# Side-chain recognition between a minibinder and a Catenulispora isomerase

The target is an isomerase from the bacterium Catenulispora.

Target sequence: MTYYADLTPYEFLPDTVPDGTELLNVGWLELGQEFPTGPTDPEFLTNLITLAADHVTAVTRGFHTCRLPHRFEDNFQFGAVYGSRLLFLGHAEIRVTAADGRCLAAPTLVVHYVRDHAYLPPDPFLEAVRAMRVAGR

The starting binder, a helical protein of 66 residues: NQYDGLYRVLKEGDYTENELEYFKKQFRYLKRKMPELYRNIIRHLAKALGESYEEIKRLVEKAFFQ

Backbone model:
């Protein structure tokens, strides 16, 4: 997993960034790098999973995996349950538009980070996801 | 589709090493720790691919449990 600090310019797949778009990183975590922790409401997580299921972009053949510590060594970086589906995480991005018009890109692995590592994303991402404001729409 | 990579591995044999290792880890964990979900995923794949449950189970075992 490549580390980027939150709200810094997106660099991972530059050819996927639409012309004229300011795109910023959210949730590109890595072992040994601090990240904010705190509660998120259930509506945020529900919307985040919906985005990971139905509104992803920048799909790759490779998978990012979680290297953060887990209590159960064999139970990290899996997917999320969405209805009757199991979503595999780590090969796509969620891109949303913040209220100020800037776009935010998170790896789908951010679902695992929020749910299982108490990652607290920055406020612009929390708001954009609660609003379901999919970038490019 | 969320399952596009999985379809390539199972049906077409078209995969990277990273894809294969990812799905091996996921399915081995699922079978061991979440067997009802494991079976439901096989049922879902069988329906999606137009194959029997037993045929998909065989493909999964061949691809991820060898």
């Amino acid at each position: 997993m490549t580390y980027y600090a939150d709200l810094t310019p997106y660099e991972f797949l530059p050819d996927t960034v639409p012309d004229g778009t300011e795109l910023l990183n959210v949730g590109w975590l890595e072992l040994g790098q601090e990240f904010p922790t705190g509660p998120t409401d259930p509506e945020f997580l529900t919307n985040l999973i919906t985005l990971a299921a139905d509104h992803v972009t920048a799909v790759t053949r490779g998978f990012h995996t979680c290297r953060l510590p887990h209590r159960f060594e064999d139970n990290f970086q899996f997917g999320a349950v969405y209805g009757s589906r199991l979503l595999f995480l780590g090969h796509a991005e969620i891109r949303v538009t913040a209220a100020d018009g800037r776009c935010l890109a998170a790896p789908t692995l951010v679902v695992h980070y929020v749910r299982d590592h108490a990652y607290l994303p920055p406020d612009p991402f929390l708001e954009a996801v609660r609003a379901m404001r999919v970038a490019g729409r | 589709n969320q399952y596009d990579g999985l379809y390539r591995v199972l049906k077409e044999g078209d995969y990277t090493e990273n894809e294969l290792e990812y799905f091996k880890k996921q399915f081995r964990y699922l079978k061991r720790k979440m067997p009802e979900l494991y079976r439901n995923i096989i049922r879902h794949l069988a329906k999606a691919l137009g194959e029997s449950y037993e045929e998909i189970k065989r493909l999964v075992e061949k691809a991820f449990f060898q």

The site on the target includes strand residues V81 and R85 to F88, a loop running from D74 to F78, and another loop bearing R61, G62 and F63. It thus offers nonpolar side chains, backbone groups and charges of both signs.

All structures here are computational predictions, and each outcome is calculated from the interface, not measured. Each variant is built on, and compared with, the best binder so far, called the working design.

## R8Y/Y29W

Binder R8, in helix 1, lies near the like charge of target R61, and binder Y29, in helix 2, rests against target D74 and N75. With R8Y/Y29W in place, predicted binding falls. The model cannot place this variant with confidence, so contacts offer no explanation, and neither change can be singled out.

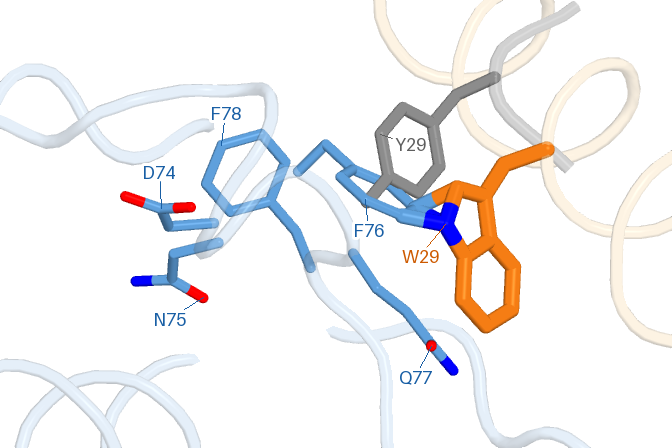
Y29W beside target residues D74 to F78, with the old side chain in gray, the new one in orange and target residues in blue. Throughout, dashed lines are the polar contacts of just the one model drawn; the text counts only contacts that most of the models share.

## Y29E/I41L

Binder Y29, beside target D74 and N75, becomes glutamate, while I41, which meets target L86 from helix 3, becomes leucine. Following these changes, the binder is expected to hold the target less tightly. Its position is uncertain, but a carboxylate close to target D74 could be repelled.

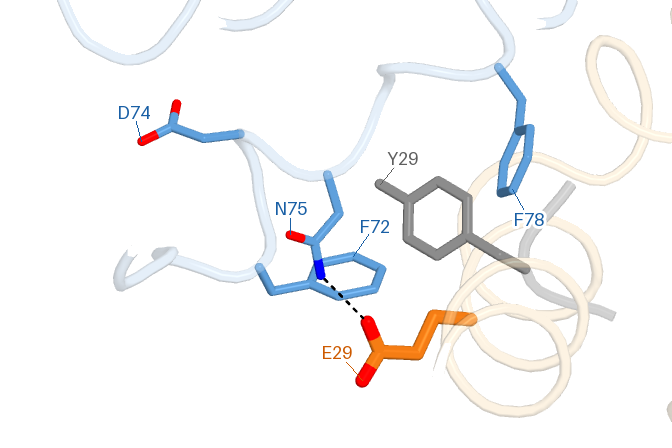
Y29E with target F72, D74, N75 and F78.

## Y15E

Binder Y15, in the loop before helix 2, only grazes target R61. The predicted effect of Y15E is weaker binding. An acid near an arginine might seem attractive, yet no reliable arrangement emerges, and the old contact is too slight to explain the loss.

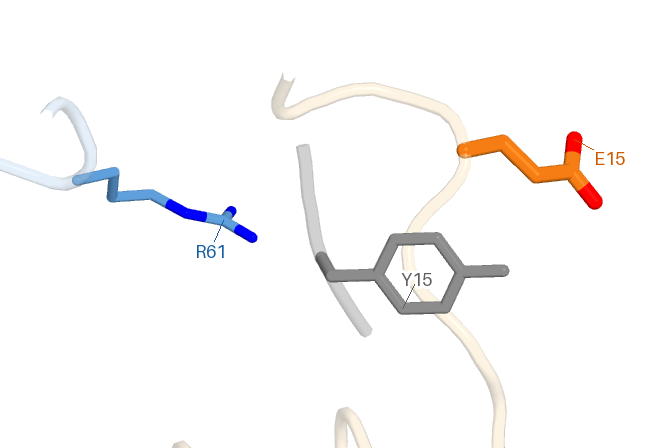
Y15E near target R61, with the variant laid onto the working design's pose.

## Y29E

Here glutamate alone replaces binder Y29, the ring lying against target D74 and N75. When Y29E is modeled, the complex is destabilized. The geometry is again unresolved, but this change is evidently unfavorable without I41L, consistent with repulsion from target D74.

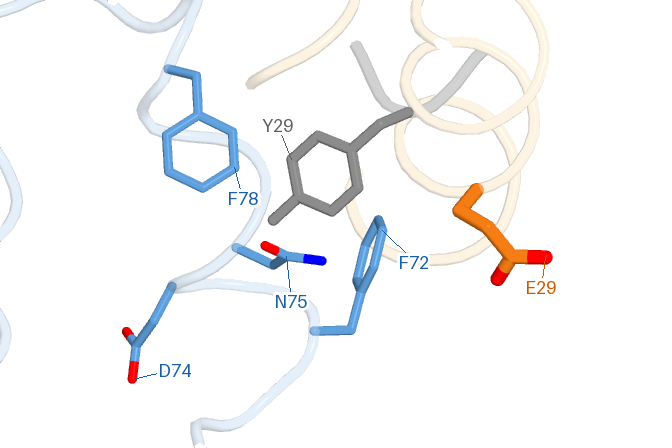
The single change Y29E among target F72, D74, N75 and F78.

## Q26F

Binder Q26, midway along helix 2, touches target F78 and F88. The computed verdict on Q26F is beneficial. The phenylalanine keeps both neighbors and also reaches target F76 and L86. Nearby, binder I41 gains contact with target F88 as binder F27 loses it. An aromatic ring probably suits this nonpolar patch better than an amide, which gives up hydrogen bonds to water on burial. Q26F enters the working design.

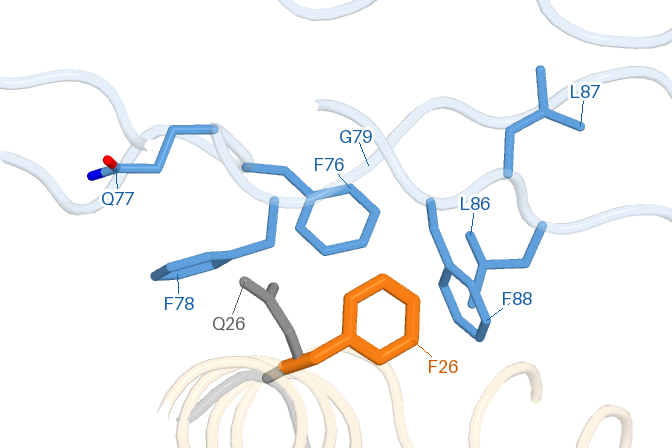
Q26F with target F76, F78, L86, L87 and F88.

## F26Q/F65I

Binder F26, set against target F76, F78, L86 and F88, reverts to glutamine. Binder F65, near the C terminus and without a lasting target contact, becomes isoleucine. With both in place, predicted binding falls sharply, and the binder has no dependable placement. Losing the ring at 26 probably contributes, though F65I may add a cost of its own.

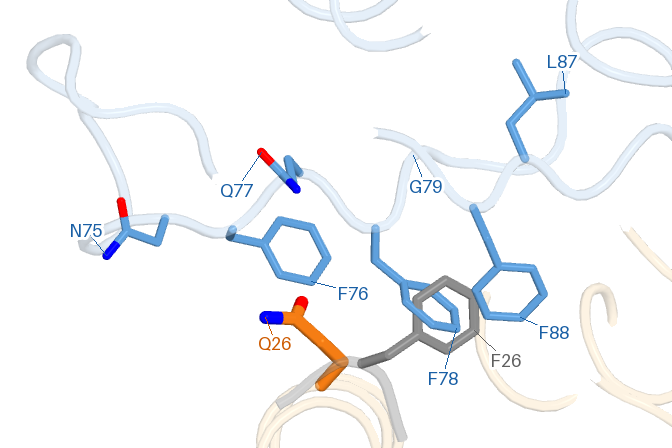
F26Q with target F76, F78, L87 and F88.

## K25L/F26Q

The same reversal of binder F26 is paired with leucine in place of K25, a helix 2 neighbor that leans on target F78. Following K25L/F26Q, the binder is predicted to bind less tightly. Its new contacts cannot be assigned, but a nonpolar residue next door apparently does not make up for the missing ring.

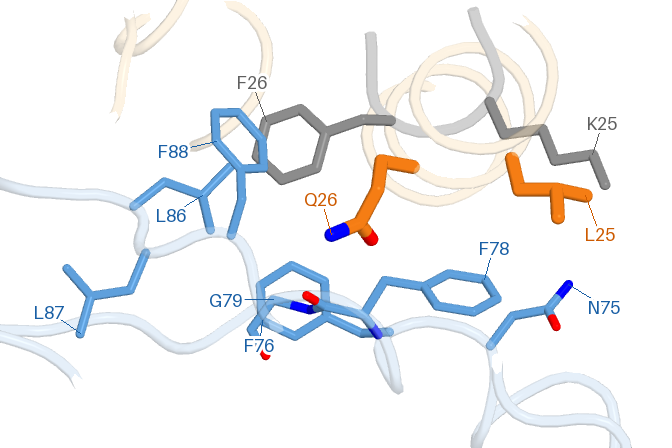
K25L and F26Q with target F76, F78, L86 and F88.

## E19Y

Binder E19, early in helix 2, lies against target R61 and forms a salt bridge with it. The expected effect of E19Y is weaker binding. The model settles on no trustworthy complex. Tyrosine is uncharged, so loss of the ion pair is a plausible cause.

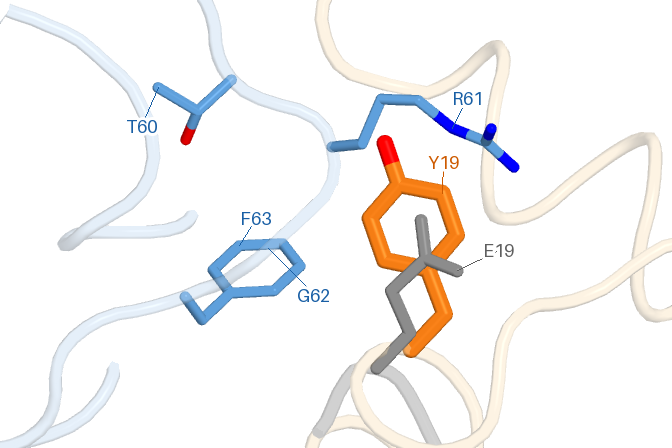
E19Y beside target T60, R61, G62 and F63.

## R8Y/N18W

Binder R8 touches target R61 despite their like charges, and binder N18, in helix 2, hydrogen-bonds to the backbone of target F63. When R8Y/N18W is modeled, the complex is strongly destabilized, and its geometry is left in doubt. A bulky indole may be unable to reproduce the small amide's bond, although R8Y could share the responsibility.

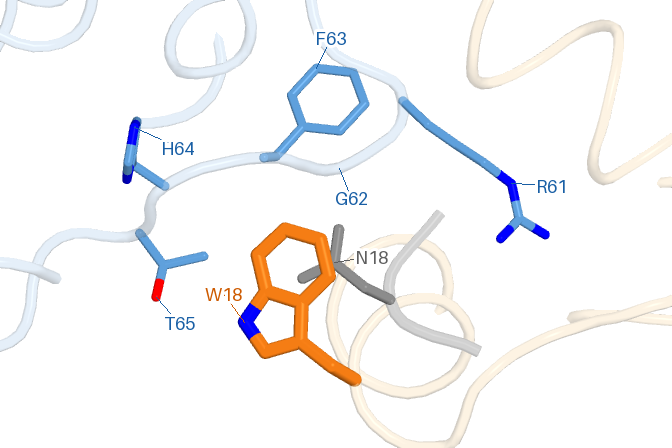
N18W beside target residues R61 to T65.

## E19D

Binder E19, the salt-bridge partner of target R61, is shortened by one methylene group. The computed verdict on E19D is detrimental. No firm structure shows why, but since the charge is preserved, the result suggests that reach matters too.

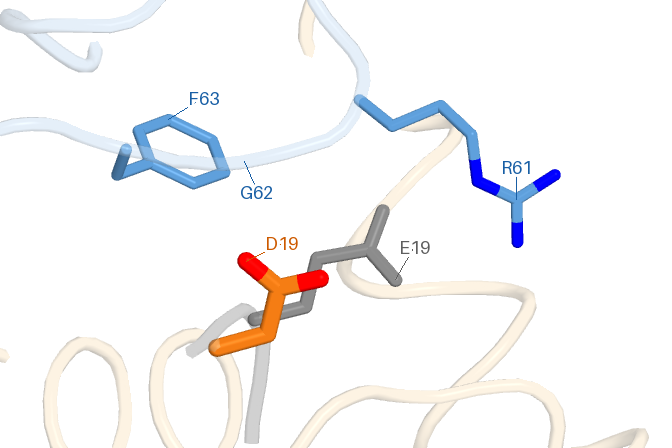
E19D with target R61, G62 and F63.

## Y29K/N40A

In the working design, binder Y29 rests on target F76, while binder N40, in helix 3, has no consistent partner. With Y29K/N40A in place, predicted binding falls. The docking is uncertain and the two changes cannot be separated, but this pair gives no support to placing a positive charge at 29.

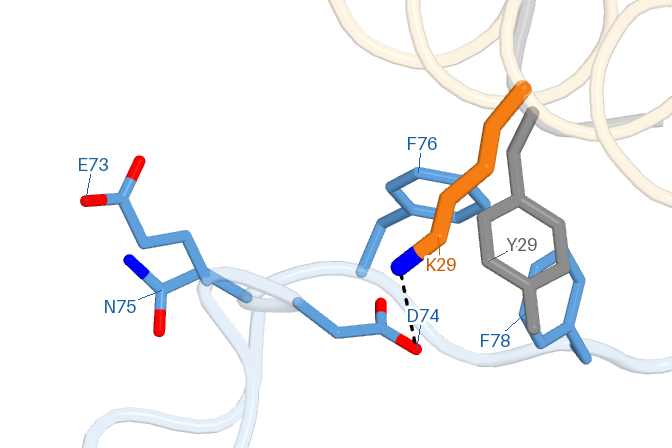
Y29K with target E73, D74, N75, F76 and F78.

## Y29Q

Binder Y29, against target F76, now becomes a neutral amide. Following Y29Q, the binder is expected to bind about as tightly as the working design. Glutamine touches target F76 and F78 and hydrogen-bonds to the backbone of target N75, while binder I41 loses contact with target F88. A fairly long, neutral, polar side chain can apparently stand in for the ring. With no clear gain, the working design keeps Y29.

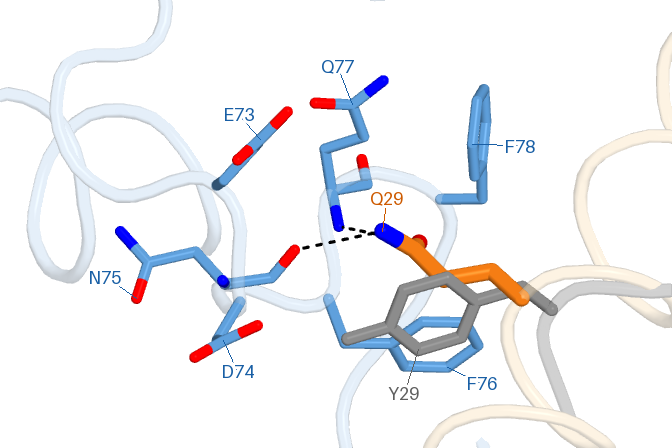
Y29Q beside target residues E73 to F78.

## K25R/K33R

Two lysines in the binder's helix 2 become arginine: K25, which touches target F78, and K33, which has no regular target contact. The predicted effect is stronger binding. Binder R25 stays on target F78, and binder R33 forms a salt bridge with target E73. Arginine's longer reach and flat guanidinium group could help at either position, so the credit belongs to the pair. Both join Q26F in the working design.

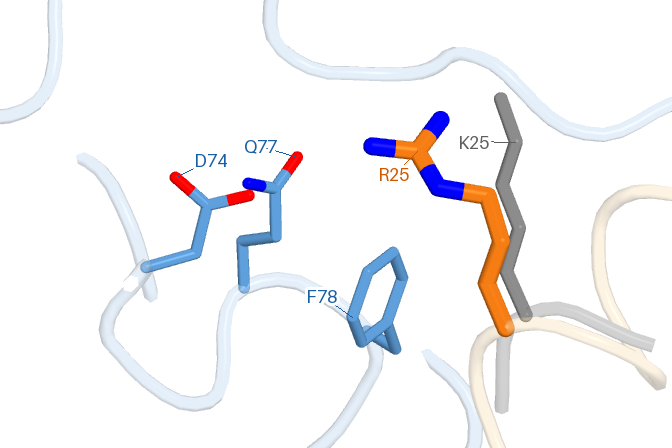
K25R with target D74, Q77 and F78.

## L30I/I41M

Binder L30, in helix 2, and I41, in helix 3, both touch target L86. When L30I/I41M is modeled, the complex is greatly stabilized. Both new residues keep that contact, while I30 adds target F76 and M41 adds target F88. Farther off, binder Q2 gains contact with target F88 and hydrogen bonds to the backbones of target A52 and F88.

The side chains remain nonpolar, so the gain probably comes from shape: isoleucine branches nearer the backbone than leucine, and methionine is unbranched and flexible. Both changes are carried forward.

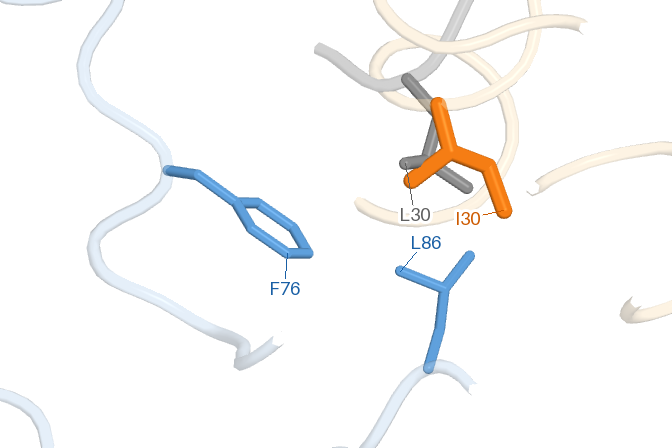
L30I with target F76 and L86.

## I30L/M41L

Binder I30 spans target F76 and L86, and binder M41 spans target L86 and F88. The computed verdict on making both leucine is detrimental. Each leucine retains only target L86. Binder Q2 also loses its recent contacts, and new hydrogen bonds from Q2 to the target L86 backbone and from the binder D14 backbone to target R61 do not appear to compensate. Nonpolar character alone seems insufficient for this pair.

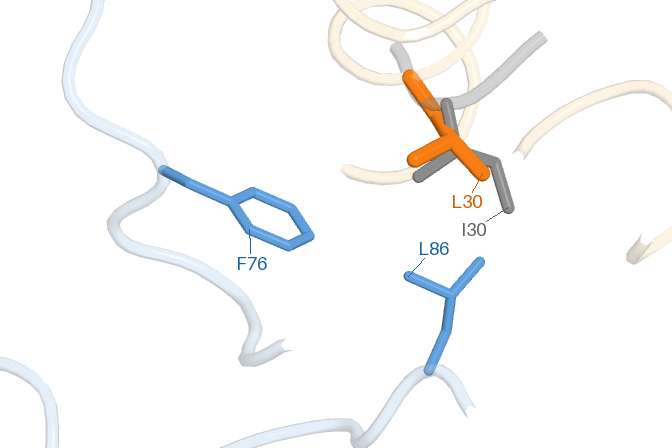
I30L with target F76 and L86.

## M41F

Binder M41, in contact with target L86 and F88, is now changed alone. With M41F in place, predicted binding falls. The ring meets the same residues, but binder Q2 loses its bond to target A52 and its packing against target F88, and binder Y3 loses a hydrogen bond to target R85. The bulkier, stiffer side chain may shift the binder enough to disturb its N-terminal contacts.

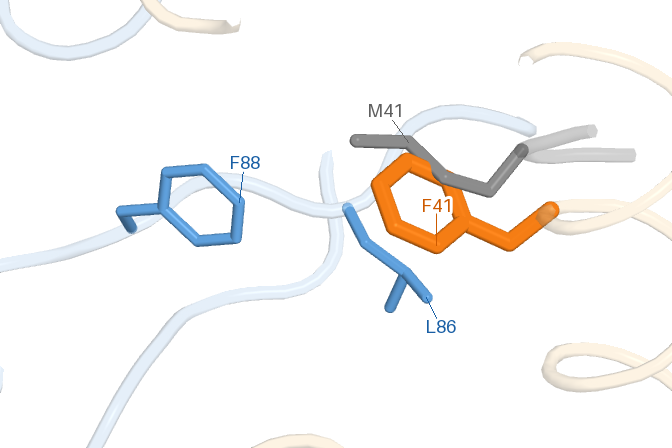
M41F with target L86 and F88.

## E19Y/H44Y

Binder E19 pairs with target R61, while binder H44, in helix 3, only brushes target R85. The expected effect of E19Y/H44Y is much weaker binding. Binder Y19 lies along target R61, G62 and F63 without a salt bridge, and Y44 finds no steady partner. Binder Q2 and Y3 lose the same contacts as with M41F. Broader packing at 19 seems a poor exchange for the ion pair, in line with E19Y alone, though H44Y may deepen the loss.

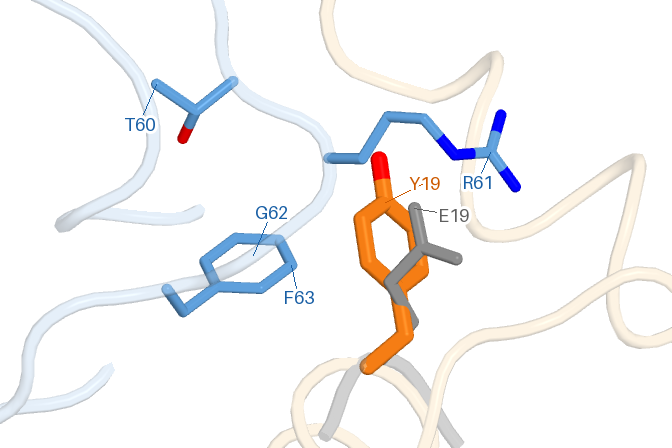
E19Y with target T60, R61, G62 and F63.

## Y3L/Y29T

Binder Y3, in helix 1, rests on target F88 and hydrogen-bonds to target R85 and the L86 backbone. Binder Y29 now lies across target D74, N75, F76 and F78, bonding to the backbones of D74 and F76. Following Y3L/Y29T, the binder is predicted to bind far less tightly.

Binder L3 scarcely reaches target F88, and T29 keeps only target F76. Binder R32 and R33 lose salt bridges to target D74, and binder L37 leaves target V81. New hydrogen bonds link binder N40 to the target S84 backbone and binder H44 to target R85. The shorter side chains probably cannot combine packing and hydrogen bonding as the tyrosines do, but their separate costs are unknown.

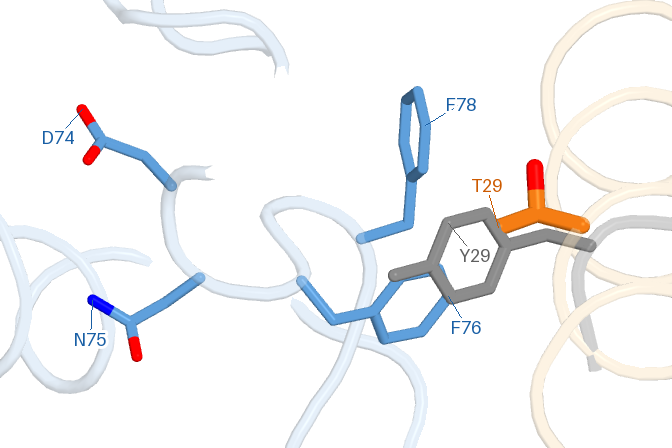
Y29T with target D74, N75, F76 and F78.

## The resulting design

The best design carries K25R/Q26F/L30I/K33R/I41M. Its interface is modeled with confidence, and its predicted binding is far stronger than that of the starting binder.

Final sequence: NQYDGLYRVLKEGDYTENELEYFKRFFRYIKRRMPELYRNMIRHLAKALGESYEEIKRLVEKAFFQ

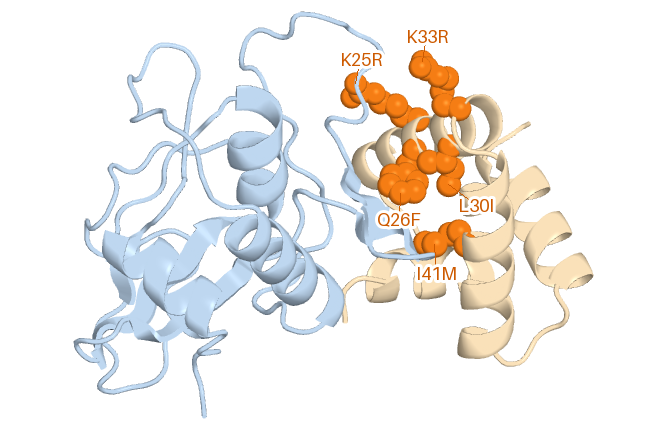
The whole final complex, with the target in pale blue, the binder in pale orange and side chains that differ from the start as orange spheres.

## What this target asks of a binder

The predictions favor a closely fitted nonpolar center over target F76, F78, L86 and F88. Phenylalanine at binder position 26 is the one gain traced to a single change. Isoleucine at 30 and methionine at 41 are favored together, and methionine is preferred to phenylalanine at 41.

Around this center, the models favor long charged side chains: glutamate at binder position 19 for target R61, and arginines at 25 and 33, tested only as a pair. The first arginine lies on target F78, and the second pairs with target E73 or, in the final complex, D74. Binder position 29 suits a neutral residue that can both pack and bond to the target backbone, such as tyrosine or glutamine. Binder Y3 and N18 also bond to that backbone and seem worth keeping, although neither is changed alone.

The predictions argue against shortening or neutralizing the acid at binder position 19, returning glutamine to 26, placing glutamate at 29, and treating the nonpolar side chains at 30 and 41 as interchangeable.